Tuning a nanobody against a Roseburia rhodanese-like protein

The target, a rhodanese-like domain-containing protein from Roseburia: MMEKEQMYGFEMIHMKDIQDIMKRERCMVVDLRDNESFRKDHFAGAKNFPFFYFEEWKNEIPQNVSLILYCEHGNQSMLAARKLRRRRGKIYTVMGGYRRKEKD

The starting nanobody, numbered sequentially like the target: QVQLQESGGGLVQPGGSLRLSCAASGSIFTDNAMGWYRQTPGNQRELVATIFEGGSAVYADSLKGRFTISRENAENTVYLQMNSLKPEDTAIYYCKYVERLSPTEMGAYWGQGTQVTVSS

Computed backbone of the complex, before any changes:
């Protein structure tokens, strides 16, 4: 799985992998869902940057930390990762979105 | 329609502080973002900071942590705390309000601007 995503400058991960990444590098966990979904439940410590407003934050989100992106189902986080790939920090995207991982 | 009322600008000495406020009124949607831009004569408006409904914020790299954006959702008001002000911070500061009009469309509104002058 990782080899195919190396072409795009990001790595696909599972929600369960986030804690290990946070232990080994400086990162920001980014919840791309709307604020309503974020308020109901989110990964502890995540920052809410809704994908709908991507053009308003894409250029100013910190460039020198790793980003861990997740959304509802995984599609928007992958698209965001492709658009953010020219940066110094690594980009990780969560496969399958937020809630599925928390229930397993 | 959304109306924006800015306040808090003025004249201040280098090293001083100012707090800008921008209150939004009218047809306010819960799904919005608010921010501050600034403009000097002969230049384009540049981003200062943007804050989203949930409190996450982005800042222009050039500010180096001297400015803090915050919002009070109950009053539809955004604030910009500006500390350690320098002459190069002299500009007209504009409030921006961005909202979701449809699944694919944004609307943007601008305030009239408030002058900040940093001079000894």
């Amino acid at each position: 799985m990782m080899e195919k995503e190396q072409m795009y400058g990001f790595e696909m991960i599972h929600m369960k992998d986030i804690q290990d990444i946070m232990k080994r590098e400086r990162c920001m966990v980014v919840d791309l869902r709307d604020n309503e979904s974020f308020r109901k439940d989110h990964f502890a410590g995540a920052k809410n940057f809704p994908f709908f407003y991507f053009e308003e934050w894409k250029n100013e989100i910190p460039q020198n930390v790793s980003l861990i992106l997740y959304c509802e189902h995984g599609n928007q986080s992958m698209l965001a990762a492709r658009k953010l790939r020219r940066r110094r920090g690594k980009i990780y995207t969560v496969m399958g979105g937020y809630r599925r991982k928390e229930k397993d | 329609q959304v109306q924006l009322q800015e306040s808090g600008g003025g004249l201040v000495q280098p090293g001083g502080s100012l707090r800008l406020s921008c209150a939004a009124s009218g047809s306010i949607f819960t799904d919005n973002a608010m921010g501050w831009y600034r403009q000097t004569p002969g230049n384009q408006r540049e981003l200062v900071a943007t804050i989203f409904e949930g409190g996450s914020a982005v800042y222009a790299d050039s500010l180096k942590g001297r400015f803090t954006i915050s919002r009070e959702n109950a009053e539809n008001t955004v604030y910009l705390q500006m500390n350690s002000l320098k002459p190069e911070d002299t500009a007209i500061y504009y409030c921006k309000y961005v909202e979701r009009l449809s699944p694919t469309e944004m609307g943007a509104y601008w305030g009239q601007g408030t002058q900040v002058t940093v001079s000894s």

Every structure here, and every gain, loss or tie in binding, is computed rather than measured.

Q: Is predicted binding preserved, improved or reduced following F52E + T104S?

A: Greatly reduced, with no reliable pose. The binder's F52, in CDR2, normally rests against target F49, P50, Y53, E56 and W57. Glutamate would put a charge in this largely aromatic patch, beside another acid. That seems likelier to matter than changing CDR3's peripheral T104, though the pair can't be separated. The starting design remains the parent, the best so far.

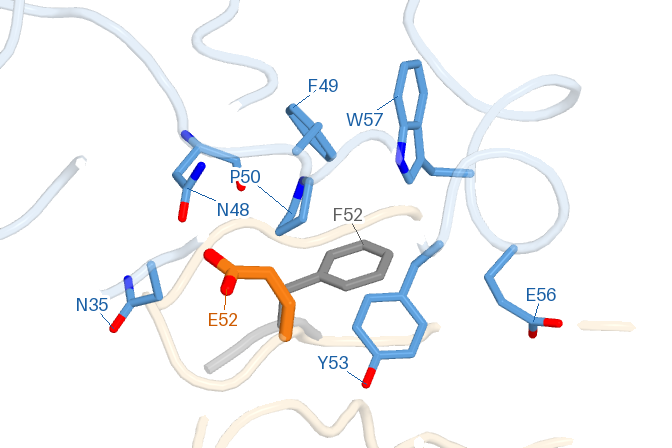
F52E laid onto the parent's pose near target F49, Y53 and W57, with the old side chain gray, the new one orange and target residues blue. The close-ups each come from a single predicted structure, whose polar contacts are dashed; the text counts only contacts that most of the models share.

Q: Is the D31F + V58L candidate better, worse or the same as the parent?

A: Far worse in the prediction, which finds no convincing pose. In CDR1, D31 hydrogen-bonds to target Y53 through both backbone and side chain, and phenylalanine can't supply the latter. In CDR2, V58 sits against target F49, W57 and E60, where leucine may be too long. Either mutation could be responsible.

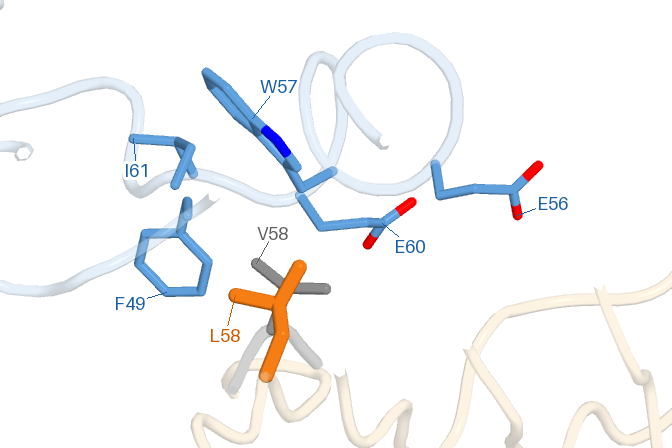
V58L near target F49, W57 and E60.

Q: Where does D31L + V98L land relative to the parent?

A: Below it in predicted binding. Leucine at 31 keeps no stable contact with the target, while CDR3 position 98 moves from target Y53 to E56. The binder's E53 also loses its salt bridge to target R39, and its D61 approaches the like-charged target E60. The interface seems to slip, though neither mutation can be singled out.

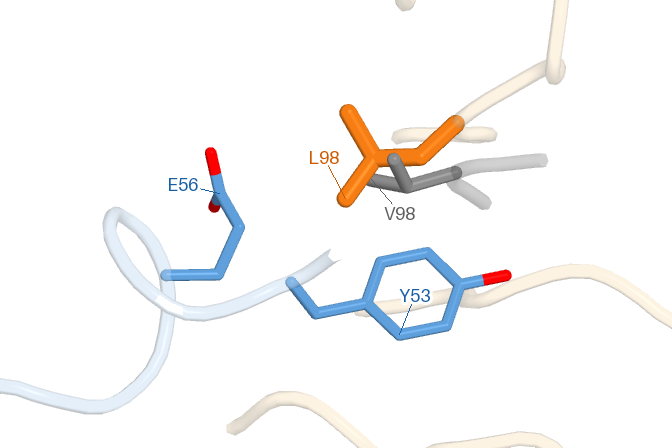
V98L beside target Y53 and E56.

Q: What is the expected effect of F52L + Y59L?

A: It is expected to weaken binding sharply. Leucine at 52 still touches target F49, P50 and Y53 but no longer reaches E56 or W57, suggesting that it underfills the space the ring occupies. CDR2 position 59 only grazes target E60 before and after, so it is the less likely cause.

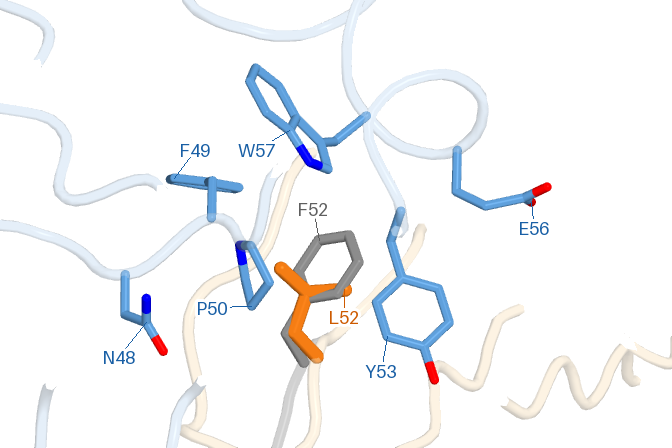
F52L among target F49, P50, Y53, E56 and W57.

Q: What would you expect from A57Y + E99S?

A: Weaker binding, likely. CDR2 position 57 only skims target F49, and CDR3 position 99 only skims Y53, with either side chain. The losses appear elsewhere: the binder's D31 gives up its side-chain hydrogen bond and packing with target Y53, and its E53 leaves target N35. The mutations may act indirectly, through loop shape.

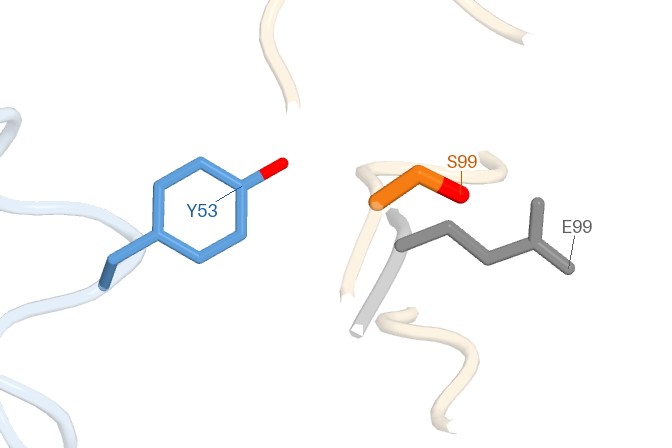
E99S near target Y53.

Q: Does F52Y preserve, improve or reduce predicted binding?

A: It reduces it severely, leaving no trustworthy pose. Tyrosine adds only a hydroxyl to the ring lying against target F49, P50, Y53 and W57. Since this mutation comes alone, the sensitivity belongs to binder position 52. The site probably lacks room or a partner for that polar group.

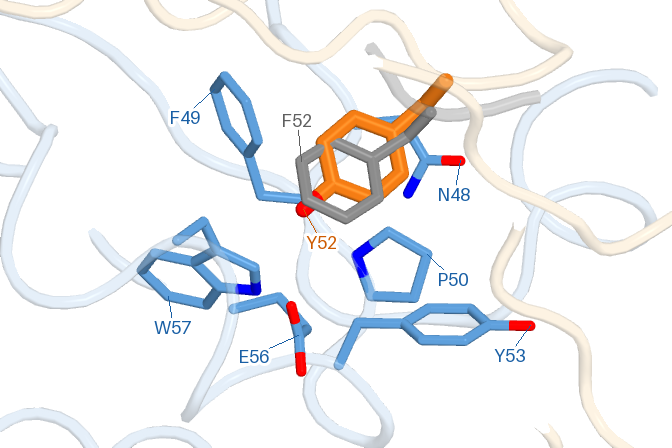
F52Y among target F49, P50, Y53 and W57.

Q: Is P103A predicted to bind better, worse or the same?

A: About the same. Proline and alanine alike barely reach target F52 from this part of CDR3, so the proline's rigidity appears dispensable. With no clear gain, the starting design is still the parent.

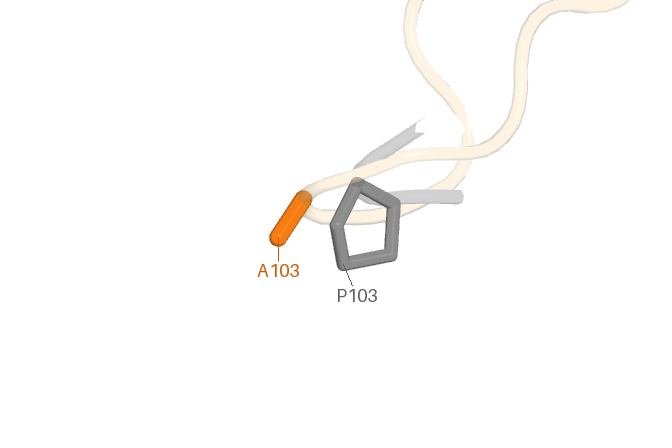
P103A, with no target residue close enough to draw.

Q: Where does E53L + A57S land against the parent?

A: Above it in predicted binding, so this candidate becomes the parent. Leucine at CDR2 position 53 keeps the contact with target N35 but gives up the salt bridge to R39, while position 57 still just brushes target F49. The binder's A33 now meets target Y53, and its V98 meets E56. Exposed salt bridges often contribute little, and leucine may let the loop settle better, but the credit belongs to the pair.

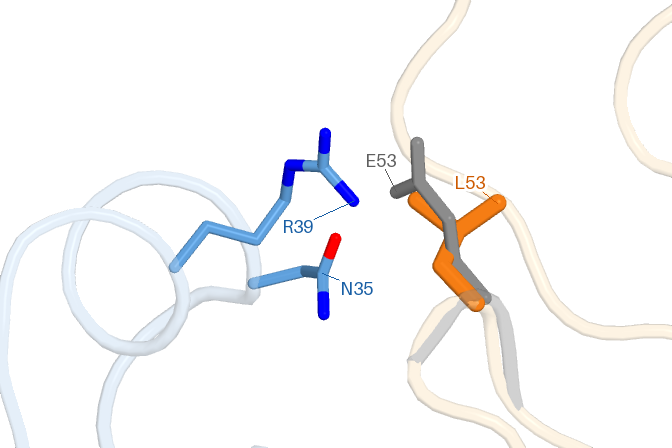
E53L beside target N35 and R39.

Q: What effect is expected from D31H + S56P?

A: A large drop in expected binding, with no dependable pose. The binder's S56, in CDR2, hydrogen-bonds to the backbone of target N48 and leans on F49. Proline has no hydrogen-bond donor and constrains the loop, while histidine may disturb D31's hold on target Y53. Either could explain the drop.

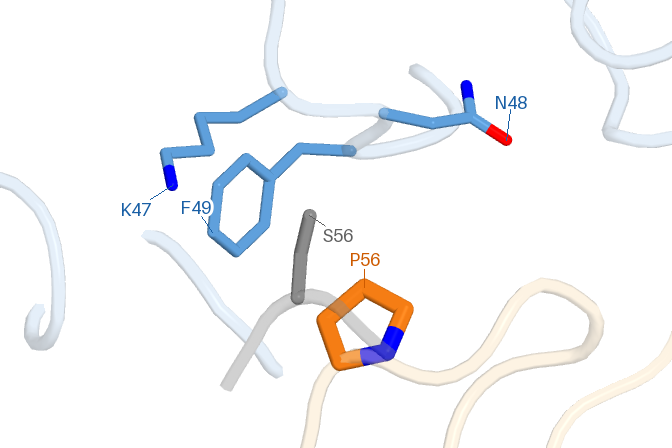
S56P near target K47, N48 and F49.

Q: What should we expect from F52Y + G54K?

A: Much weaker binding, probably, and the pose is unresolved. F52Y alone already does this on the earlier parent, so it could account for the whole result. We learn little about lysine at CDR2 position 54, where glycine hardly touches target N35.

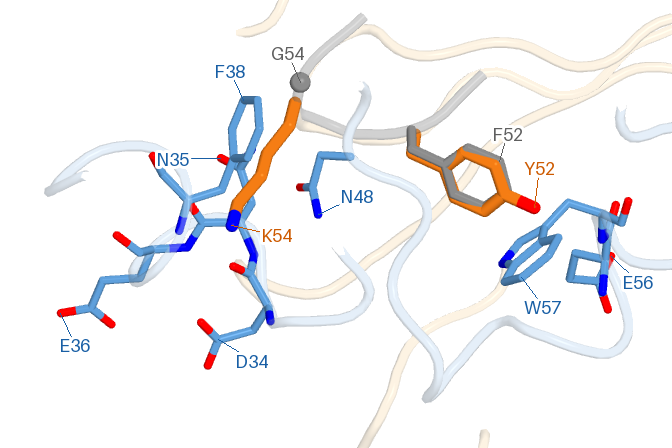
F52Y + G54K laid onto the parent's pose near target N35, F38, E56 and W57.

Q: Is modelled binding preserved, improved or reduced following G54A?

A: Improved, and the mutation joins the parent. Where glycine only grazes target N35, alanine's methyl group reaches F38. That small hydrophobic contact plausibly explains the gain, perhaps helped by a stiffer loop. The binder's D31 stops packing against target Y53 but keeps its hydrogen bonding.

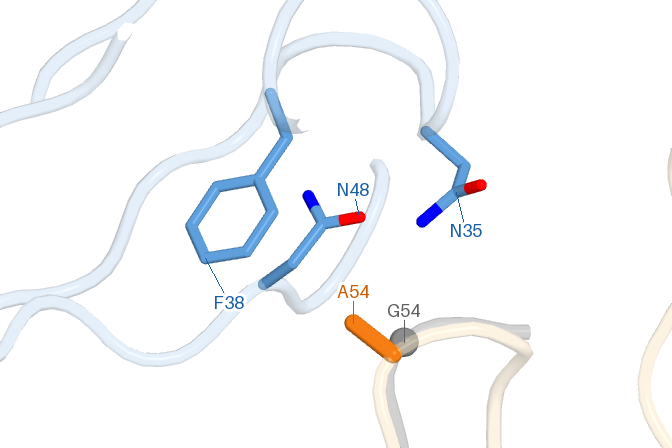
G54A near target N35, F38 and N48.

Q: Is the L53V candidate better, worse or the same as this parent?

A: Worse, by prediction. Valine still touches target N35, but over in CDR1, D31's side chain and N32's backbone lose their hydrogen bonds to target Y53. The shorter, beta-branched residue may change how the nanobody sits, so being hydrophobic is apparently not enough here.

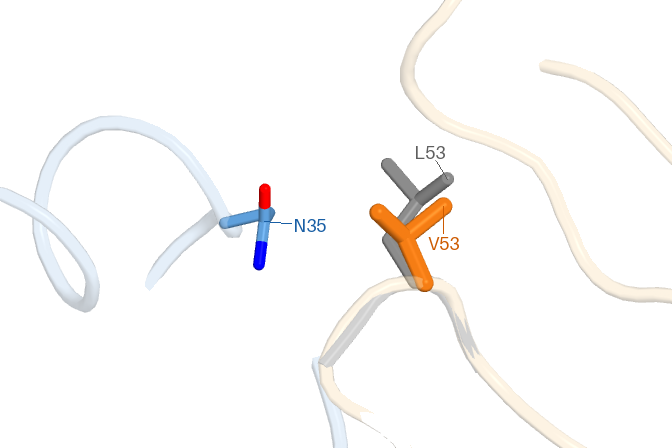
L53V beside target N35.

Q: Where does E105D land relative to the parent?

A: On par in predicted binding, and it is not kept. Both acids sit at the fringe of CDR3, scarcely touching target F52. The binder's D31 regains its packing on target Y53 without clear benefit, suggesting that this particular contact matters little.

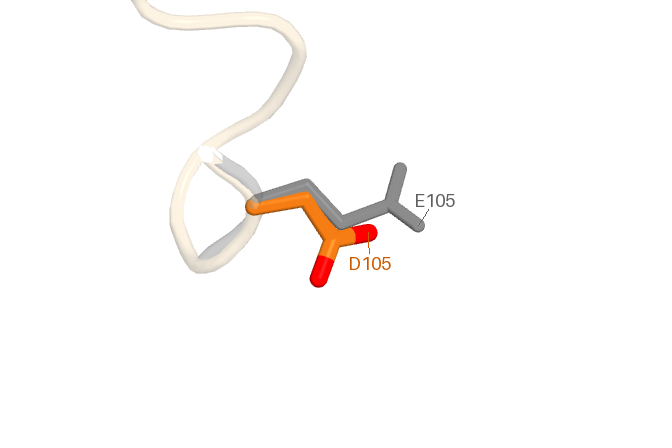
E105D, with no target residue near enough to be shown.

Q: What is the expected effect of E99L + R100Y?

A: It is expected to diminish binding. Position 99 stays marginal. At CDR3 position 100, tyrosine keeps arginine's contact with target F52 and its backbone hydrogen bond to Y53, and adds packing on Y53. However, the binder's D31 loses its side-chain bond to that tyrosine and its M106 leaves target F52, so the new ring may be displacing useful contacts.

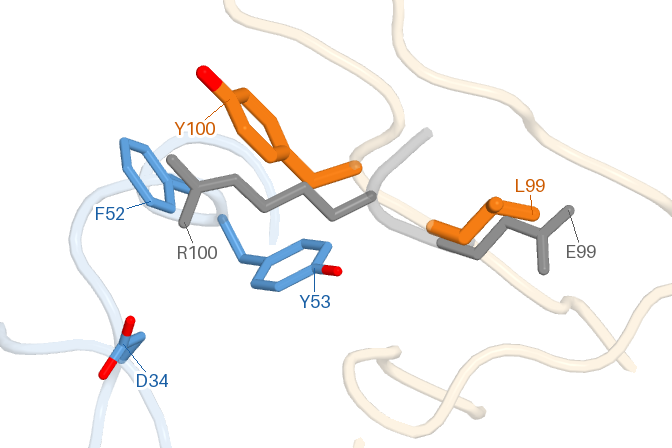
E99L + R100Y near target D34, F52 and Y53.

Q: What would you expect if N32E were applied?

A: Weaker binding, most likely. CDR1's N32 hydrogen-bonds to target Y53 through its backbone, whereas glutamate barely makes contact. The neighbouring D31 loses its own side-chain bond to Y53 and picks up target D34 and N35 instead. Even a backbone contact can depend on the side chain, presumably because it shapes the loop.

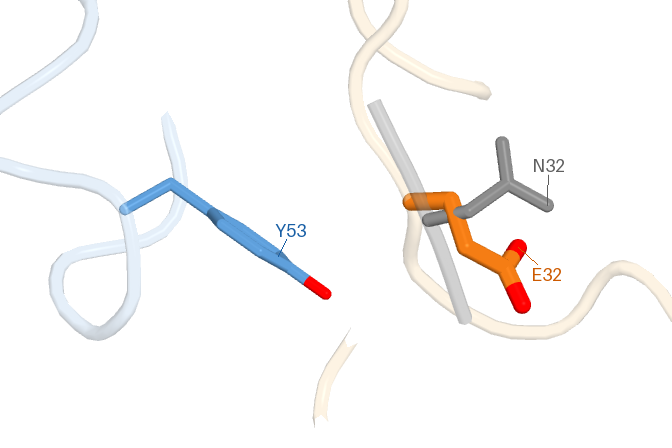
N32E beside target Y53.

Q: Does F52H + T104I preserve, improve or reduce predicted binding?

A: It reduces it heavily, and no credible pose emerges. Histidine is flat like phenylalanine but smaller and more polar, likely a poor match for target F49, P50, Y53 and W57. T104 hardly touches the target, so suspicion falls on F52H, though it is not isolated.

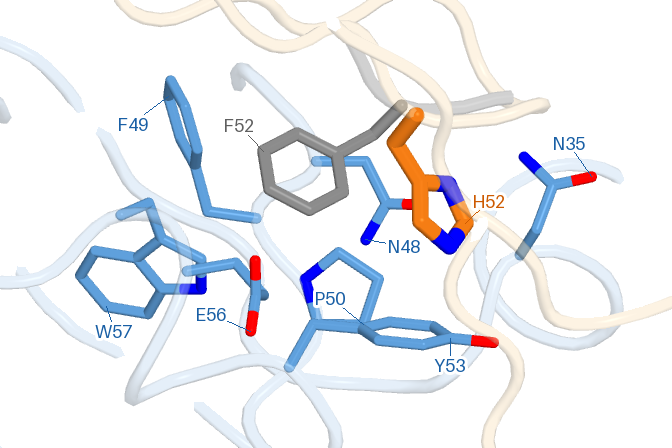
F52H laid onto the parent's pose among target F49, P50, Y53 and W57.

Q: Is M106W predicted to be better, worse or the same?

A: Far worse. CDR3's methionine lies against target F52 and Y53. Tryptophan instead touches target F49, P50, Y53 and W57 and hydrogen-bonds to the N48 backbone, territory that belongs to the binder's F52 and S56 in the parent. These contacts point to a different docking arrangement, perhaps because the bulky ring doesn't fit the original one.

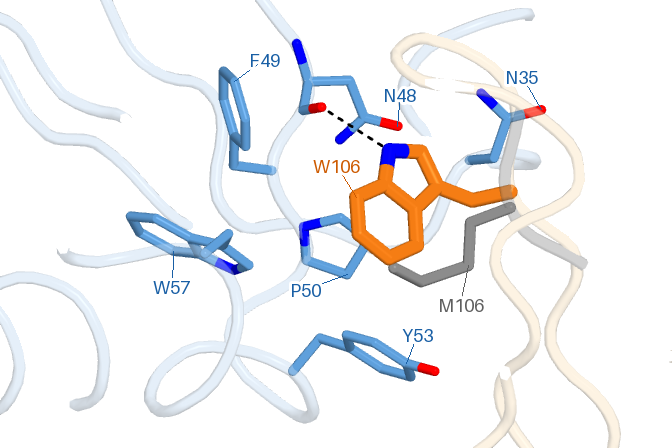
M106W near target N48, F49, Y53 and W57, with the parent laid onto the new pose.

Q: Where does R100Y alone land relative to the parent?

A: Far below it in predicted binding. Tyrosine again adds packing on target Y53, but D31's side chain and N32's backbone lose their bonds to that residue, and the binder's M106 leaves target F52. R100Y is therefore harmful by itself in this model, probably by crowding its neighbours, and the accompanying E99L may soften the effect in the earlier candidate.

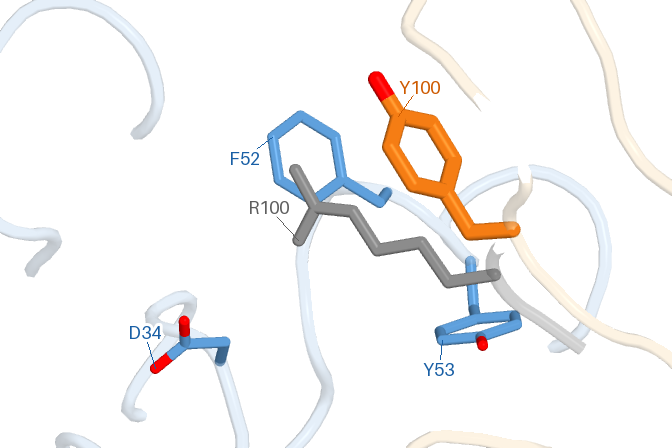
R100Y near target D34, F52 and Y53.

The best design overall carries E53L + G54A + A57S. It is predicted to bind far better than the start, with a confidently modelled interface.

Its sequence: QVQLQESGGGLVQPGGSLRLSCAASGSIFTDNAMGWYRQTPGNQRELVATIFLAGSSVYADSLKGRFTISRENAENTVYLQMNSLKPEDTAIYYCKYVERLSPTEMGAYWGQGTQVTVSS

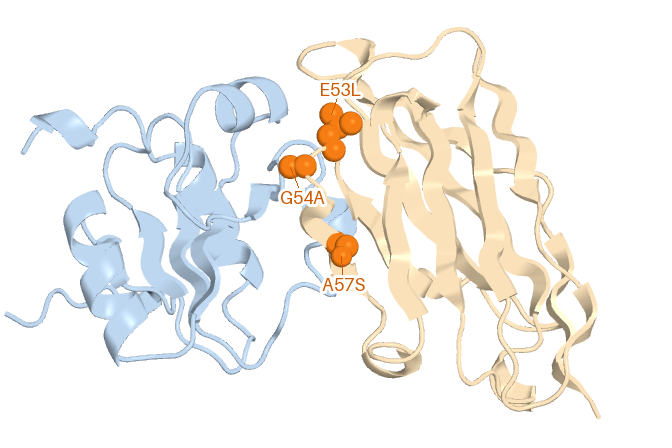
The final complex, with the target pale blue, the binder pale orange and side chains that differ from the start as orange spheres.

So what does this target want? The predictions favor phenylalanine at binder position 52, against target F49, P50, Y53 and W57. Every candidate replacing it fares far worse, even with tyrosine. They also favor keeping target Y53 surrounded, with hydrogen bonds from the binder's D31, N32 and R100 and packing from A33, V98 and M106. Loss of D31's side-chain bond repeatedly accompanies weaker predicted binding.

In CDR2, the preference is for leucine over valine at 53, beside target N35, and alanine over glycine at 54, against target F38. Serine at 57 is carried along, its own contribution unknown. The best design also retains S56 at the target's N48 backbone, V58 against target F49 and W57, framework L47 against target E60, and K96 in a salt bridge with target E56, though none is tested alone.

Binder positions 103 and 105 tolerate the small changes tried. The predictions argue against tyrosine at 100, tryptophan at 106 and glutamate at 32, and more generally against gaining new contacts at the expense of the hydrogen bonds to target Y53.